# Side-chain changes in a minibinder against a HIT protein

A loop proline, flanked by leucine and alanine with charged residues just beyond, marks this site on a histidine triad (HIT) protein from Xanthomonadaceae. A helical minibinder of 94 residues lies against it. All complexes described here are computed models, and every outcome is a prediction drawn from them, not a measurement.

Target sequence: MSETDDTIFGRIIRRELPADIVYEDDELIAFRDIAPQAPVHVLFVPKVRVPTLDDLTPEQAPIIGRLALAAANYAREQGFARDGYRIVMNCNDNGGQTVFQIHLHLLAGAPLGGFGEGR

Starting binder sequence: FSASDREVMGWLIRFAQEQVERALEENPQLDPEAPLPEEAERAAEQMEAALERADWDASWRLYASKLARNPGINRAAFSQRLFRVYRRMLERNQ

The predicted pose of the binder on its target:
Amino acid sequence: MSETDDTIFGRIIRRELPADIVYEDDELIAFRDIAPQAPVHVLFVPKVRVPTLDDLTPEQAPIIGRLALAAANYAREQGFARDGYRIVMNCNDNGGQTVFQIHLHLLAGAPLGGFGEGR
Amino acid sequence: FSASDREVMGWLIRFAQEQVERALEENPQLDPEAPLPEEAERAAEQMEAALERADWDASWRLYASKLARNPGINRAAFSQRLFRVYRRMLERNQ
Repeated sequence: MSETDDTIFGRIIRRELPADIVYEDDELIAFRDIAPQAPVHVLFVPKVRVPTLDDLTPEQAPIIGRLALAAANYAREQGFARDGYRIVMNCNDNGGQTVFQIHLHLLAGAPLGGFGEGR
Repeated sequence: FSASDREVMGWLIRFAQEQVERALEENPQLDPEAPLPEEAERAAEQMEAALERADWDASWRLYASKLARNPGINRAAFSQRLFRVYRRMLERNQ
């Protein structure tokens, strides 16, 4: 299972690659994006292997709530929750997904632009 | 390098670049091109040797250990040196 997860995020979970980890528990890990699109750009990644949001089962659905809550807790703990933030999950190519393990982006620290310009 | 190895090297290169940028945000006076002490250069050589064996974890541990033992080190310069190590390894194994 974990030994067959060759995604960058799987390697970070196993500590085979470095990342600026900001939170971790039994269900998920959070670390800074290495190509940030905002002053705060953190990725929240579940430890269960699910390649895309379209692969998510009903039994796995609660993990999405856990990712969102972890992001909200992080924003509160870091002091920017009142100023505001955005969470994003991308699915497949047109959604902009490039790592095929589901993950939630937390973006904050400056006013964010509108949604998708291809839009 | 395999396709997987190239993806790993890409992450390492970007991670090193981000560490340079963070160091400069924290202390804009740092020079990422400044020479490093001999001890830090020896560490870079050891990191390169570990990468030749595809031992990514050993390379990262050497980097982290050096930062921990030398809190006054020029973090921009050390991270820039790490970027050059990773980039050279990728170029050599194209």

Each round alters the parent sequence, meaning the best design so far, and is judged against it. Residues belong to the binder unless identified as the target's.

## Round 1: W60N

W60, in helix 3, rests against target P18. Replacing it with asparagine is predicted to be very helpful, and the change is kept. N60 hydrogen-bonds to the backbone of target R15 and L17 and touches target E16, L17 and P18, while Y63 also reaches the proline. A compact amide probably suits this loop's exposed backbone better than a bulky indole.

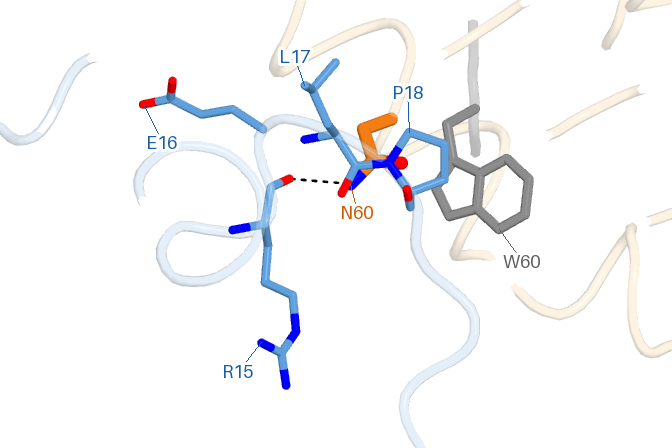
W60N beside target R15, E16, L17 and P18, with the old side chain gray, the new one orange and target residues blue. Throughout, dashed lines are the polar contacts of just the one model drawn; a bond that most other predictions lack is treated as absent in the text.

## Round 2: W11V

In helix 1, W11 contacts target I8, I12, L17, F31 and I34 and hydrogen-bonds to the backbone of target P18. Valine here is predicted to be very harmful. The model gives no reliable placement for the binder, plausibly because valine can neither span this hydrophobic patch nor supply the hydrogen bond.

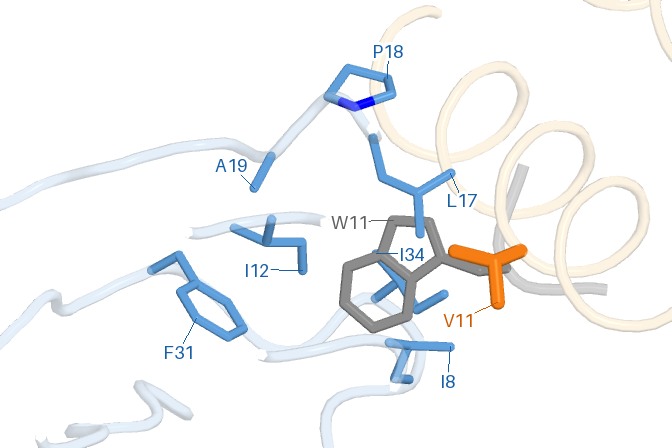
W11V among target I8, I12, L17, P18, F31 and I34.

## Round 3: E7G and R22H

Both changes fall in helix 1, where E7 touches target I8 and R22 forms a salt bridge with target D20 while lying against the like-charged target R32. Together they are predicted to be very harmful. G7 only grazes the isoleucine and H22 holds no stable contact, although E18 gains a salt bridge with target R32. Lost packing or glycine's weakening of the helix may contribute, but this round cannot separate the changes.

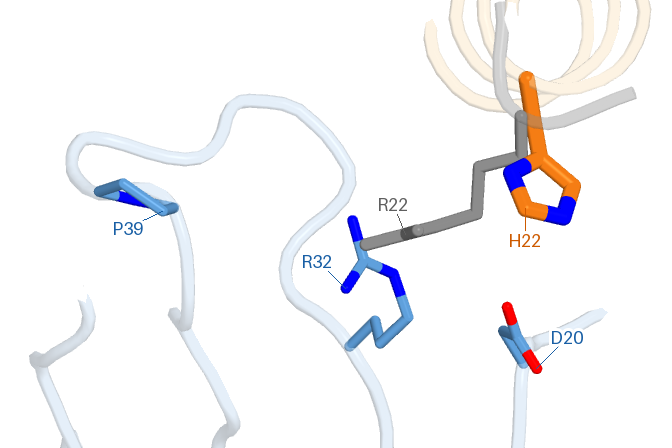
R22H with target D20, R32 and P39.

## Round 4: R22Y

R22, the neighbor of target D20 and R32, now becomes tyrosine. The prediction is that this is very harmful. Y22 still touches target R32 but forms no salt bridge. Its large, rigid ring may fit this polar edge poorly, though the contacts leave the cause uncertain.

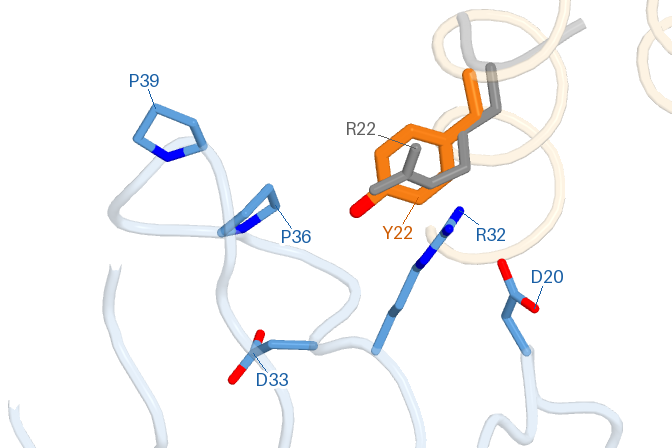
R22Y near target D20, R32, D33, P36 and P39.

## Round 5: L12F

L12, in helix 1, sits against target L17 and P18. Phenylalanine in its place is predicted to be very harmful. F12 keeps both partners, but N60 loses contact with target E16, suggesting that the larger side chain disturbs the fit along the loop.

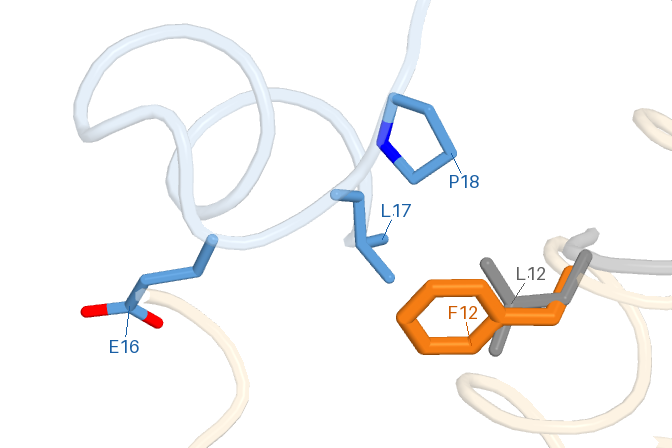
L12F beside target E16, L17 and P18.

## Round 6: D57A

D57, in helix 3, only brushes target R15 and E16. Alanine is predicted to be helpful and enters the parent sequence. A57 and W56 now both contact target E16, and E18 reaches target I34. Removing a negative charge beside the target's glutamate probably lets the helix settle closer.

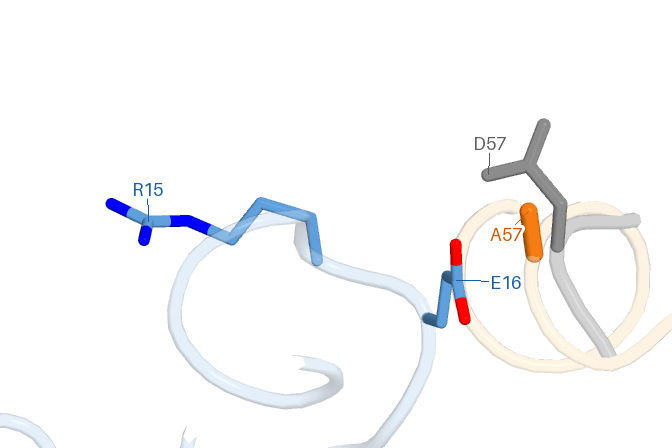
D57A beside target R15 and E16.

## Round 7: F15I and R22K

Isoleucine replaces F15, which covers target P18, A19 and I34 from helix 1, and lysine replaces R22, the partner of target D20. The pair is predicted to be very harmful, and no dependable binding arrangement emerges. Since lysine preserves the charge, loss of the aromatic ring is a plausible cause, but neither change is tested alone.

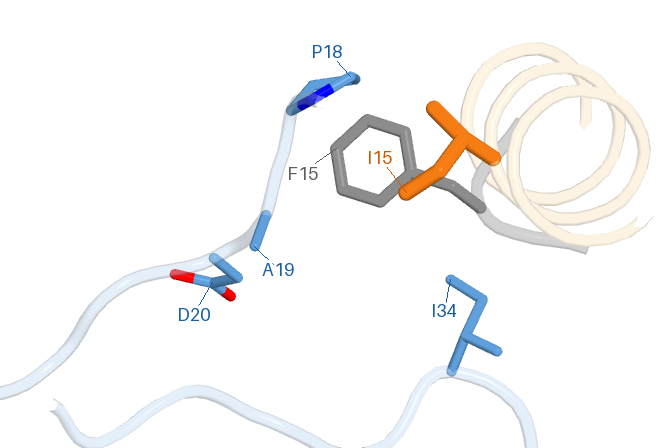
F15I with target P18, A19, D20 and I34.

## Round 8: E21R

E21, in helix 1, has no lasting contact with the target. Reversing its charge is predicted to be helpful, so R21 is carried forward. The arginine merely skims target P36, which does not explain the gain. Longer-range electrostatics may play a part.

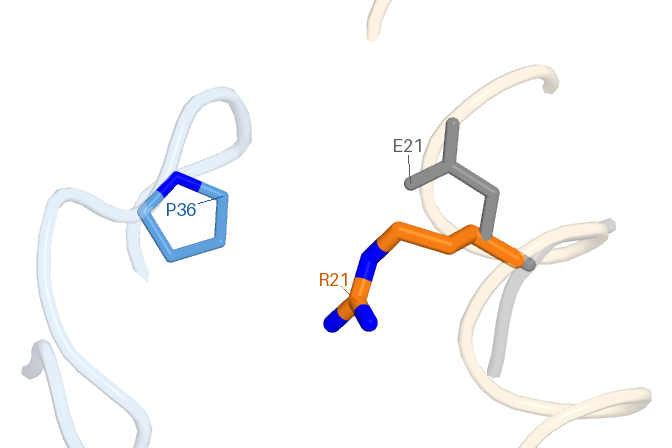
E21R near target P36.

## Round 9: N60S

In the parent sequence, N60 touches target R15 through P18 and hydrogen-bonds to the loop's backbone. Shortening it to serine is predicted to be harmful. S60 retains the hydrogen bonds to target R15 and L17 but no longer packs against target R15 or P18. Asparagine's advantage therefore seems to include the space it fills.

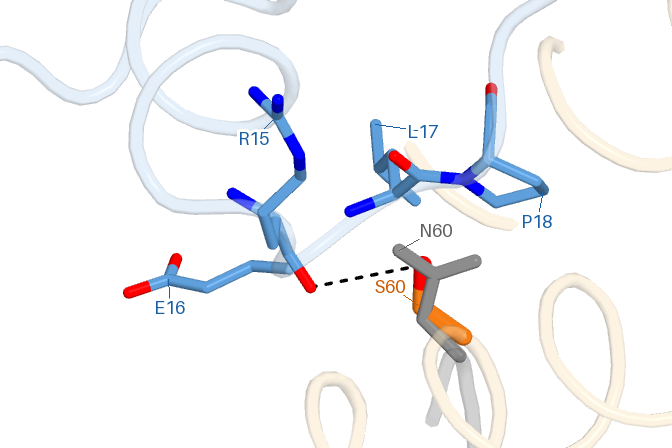
N60S beside target R15, E16, L17 and P18.

## Round 10: W11Y and M89V

W11 lies against target I8, I12, L17 and I34 and bonds to the backbone of target P18, whereas M89, in helix 4, has no stable target contact. Changing both is predicted to be helpful, and both changes are kept. Y11 reproduces the tryptophan's contacts, hydrogen bond included, and V89 stays off the interface. Tyrosine appears to supply the same chemistry, but the contacts reveal neither why the design improves nor which change is responsible.

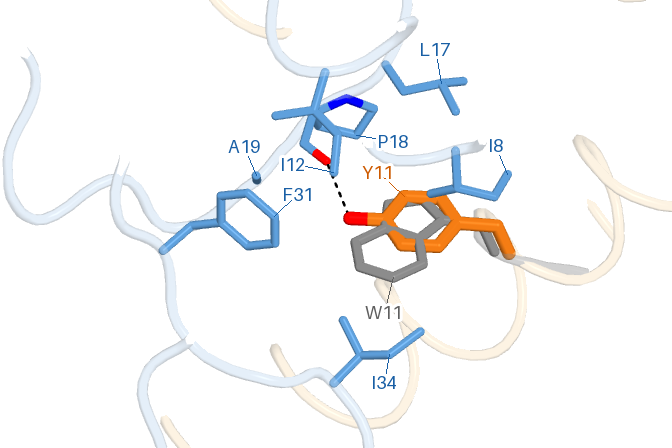
W11Y among target I8, I12, L17, P18, F31 and I34.

## Round 11: A68E

A68, in helix 3, makes no persistent contact with the target. Glutamate here is predicted to be harmless but brings no gain, so the parent sequence stands. E68 also finds no partner, which probably explains the tolerance.

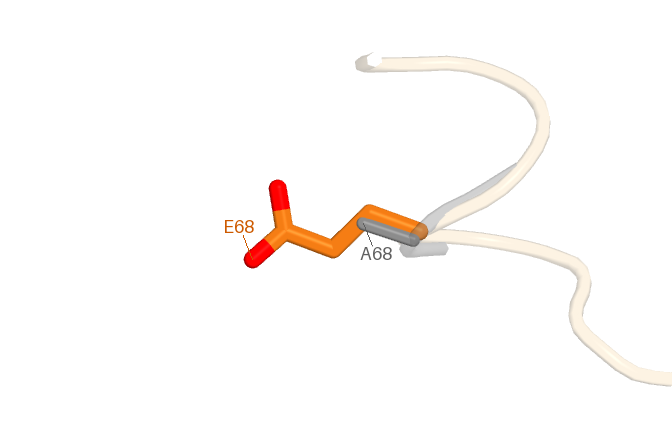
A68E, with no target residue near enough to draw.

## Round 12: R22H

R22, still paired with target D20 and close to target R32, becomes histidine with no accompanying change. This is predicted to be harmless, about level with the parent sequence, and is not adopted. H22 touches target R32 and loses the salt bridge, while E18 forms one with that arginine. R21 also approaches target R32, and V8 loses target L17. The new charge pair may offset the lost one. The result casts suspicion on E7G in round 3, although the parent sequence has since changed.

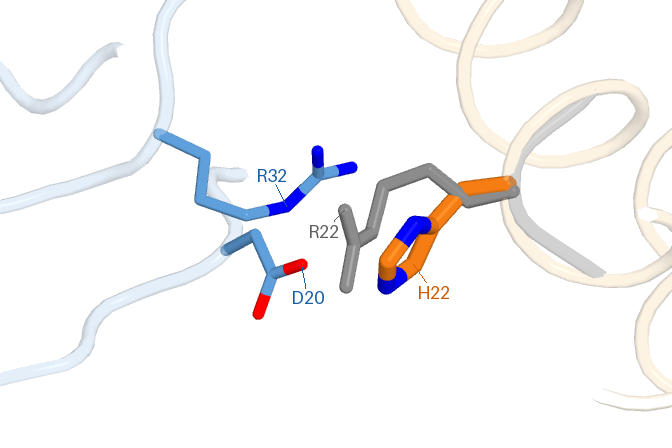
R22H with target D20 and R32.

## Round 13: W56H

W56, in helix 3, leans on target E16. Exchanging it for histidine is predicted to be very harmful. H56 makes no lasting contact, A57 loses target E16, and V8 loses target L17. The large indole may help seat both helices against the loop.

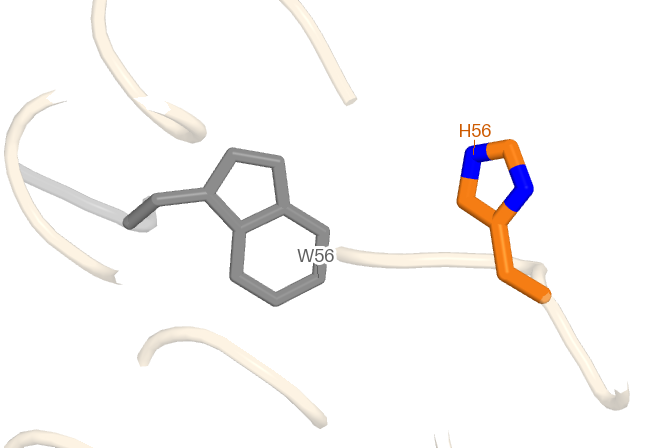
W56H, with the old binder laid onto the new pose and no target residue near enough to draw.

## Round 14: V8A and F15Y

Along helix 1, V8 touches target R11 and L17, and F15 covers target P18, A19 and I34. The combined change is predicted to be harmless, without improving on the parent sequence, which is retained. Both positions keep their partners, and Y15 adds a hydrogen bond to target D20. Elsewhere, S4 bonds to the backbone of target D6, D5 forms a salt bridge with target R11, and Y11 packs against target P18, while A57 loses target E16. The added polar contacts may do little more than repay the cost of displacing water.

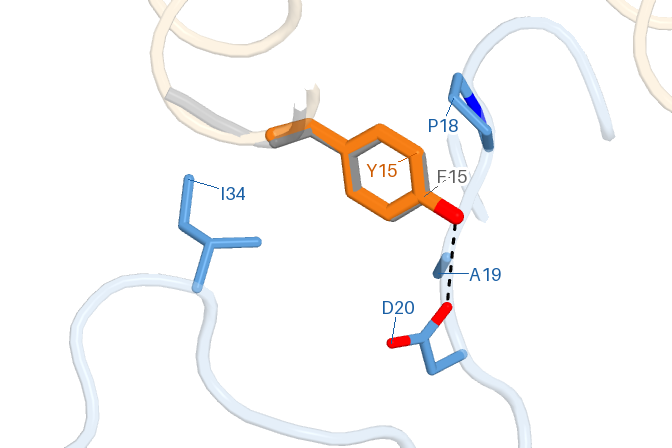
F15Y with target P18, A19, D20 and I34.

## Round 15: F15K and W56N

Polar residues replace F15, over target P18, A19 and I34, and W56, beside target E16. In the prediction, this combination is very harmful. K15 keeps those neighbors and forms a salt bridge with target D20, to which Q19 also hydrogen-bonds. However, N56 scarcely reaches target R11 and E16, and R14 loses target I34. The new polar bonds apparently cannot replace aromatic packing, though round 13 suggests that losing W56 could be enough by itself.

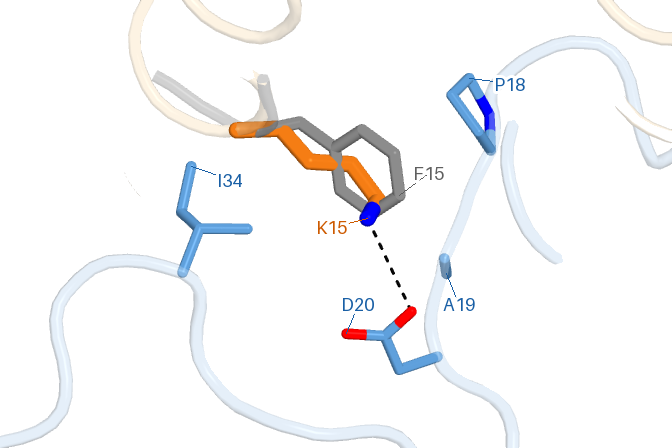
F15K with target P18, A19, D20 and I34.

## Round 16: L12P

L12, in contact with target L17 and P18, becomes proline. The change is predicted to be very harmful. P12 touches the same residues, but E7 loses target I8, and both A57 and N60 lose target E16. Proline lacks a backbone amide hydrogen and probably distorts helix 1, shifting the wider interface.

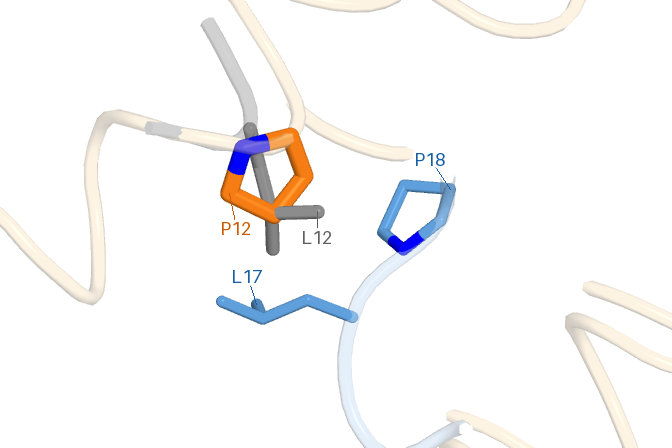
L12P beside target L17 and P18.

## The final design

The best design comes from round 10 and carries W11Y, E21R, D57A, N60 in place of W60, and M89V. It is predicted to be far better than the starting sequence, and its interface is modelled with confidence.

Final binder sequence: FSASDREVMGYLIRFAQEQVRRALEENPQLDPEAPLPEEAERAAEQMEAALERADWAASNRLYASKLARNPGINRAAFSQRLFRVYRRVLERNQ

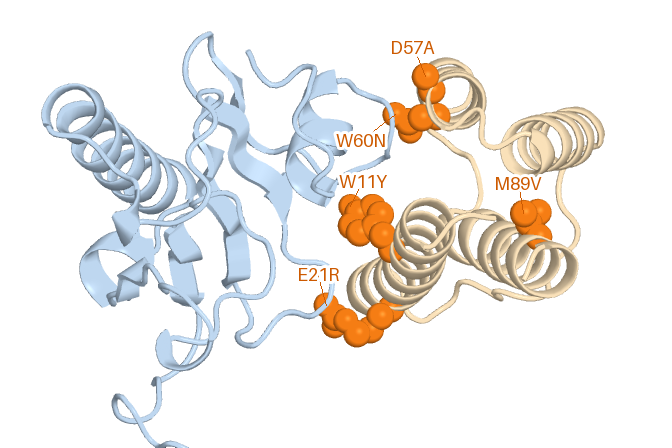
The whole final complex, with the target pale blue, the binder pale orange and side chains that differ from the start as orange spheres.

## What this target wants from a binder

The predictions favor a hydrophobic face on helix 1. Position 11 suits an aromatic residue, tyrosine or tryptophan, that covers target I8, I12, L17 and I34 and donates a hydrogen bond to the backbone of target P18. Leucine fits position 12, against target L17 and P18. The favored designs keep phenylalanine or tyrosine at position 15, although that position is never varied alone.

On helix 3, the predictions favor a close fit to the target loop from R15 to P18. This means asparagine at 60 for backbone hydrogen bonds and packing, with tryptophan at 56 and a small, uncharged residue at 57 beside target E16. At the rim, arginine is preferred to glutamate at 21, and position 22 accepts arginine or, in the final background, histidine.

The predictions argue against a small aliphatic residue at 11, phenylalanine or proline at 12, tyrosine at 22, a smaller polar residue at 56, an acid at 57 and a bulky ring at 60. Glycine at 7 is also suspect.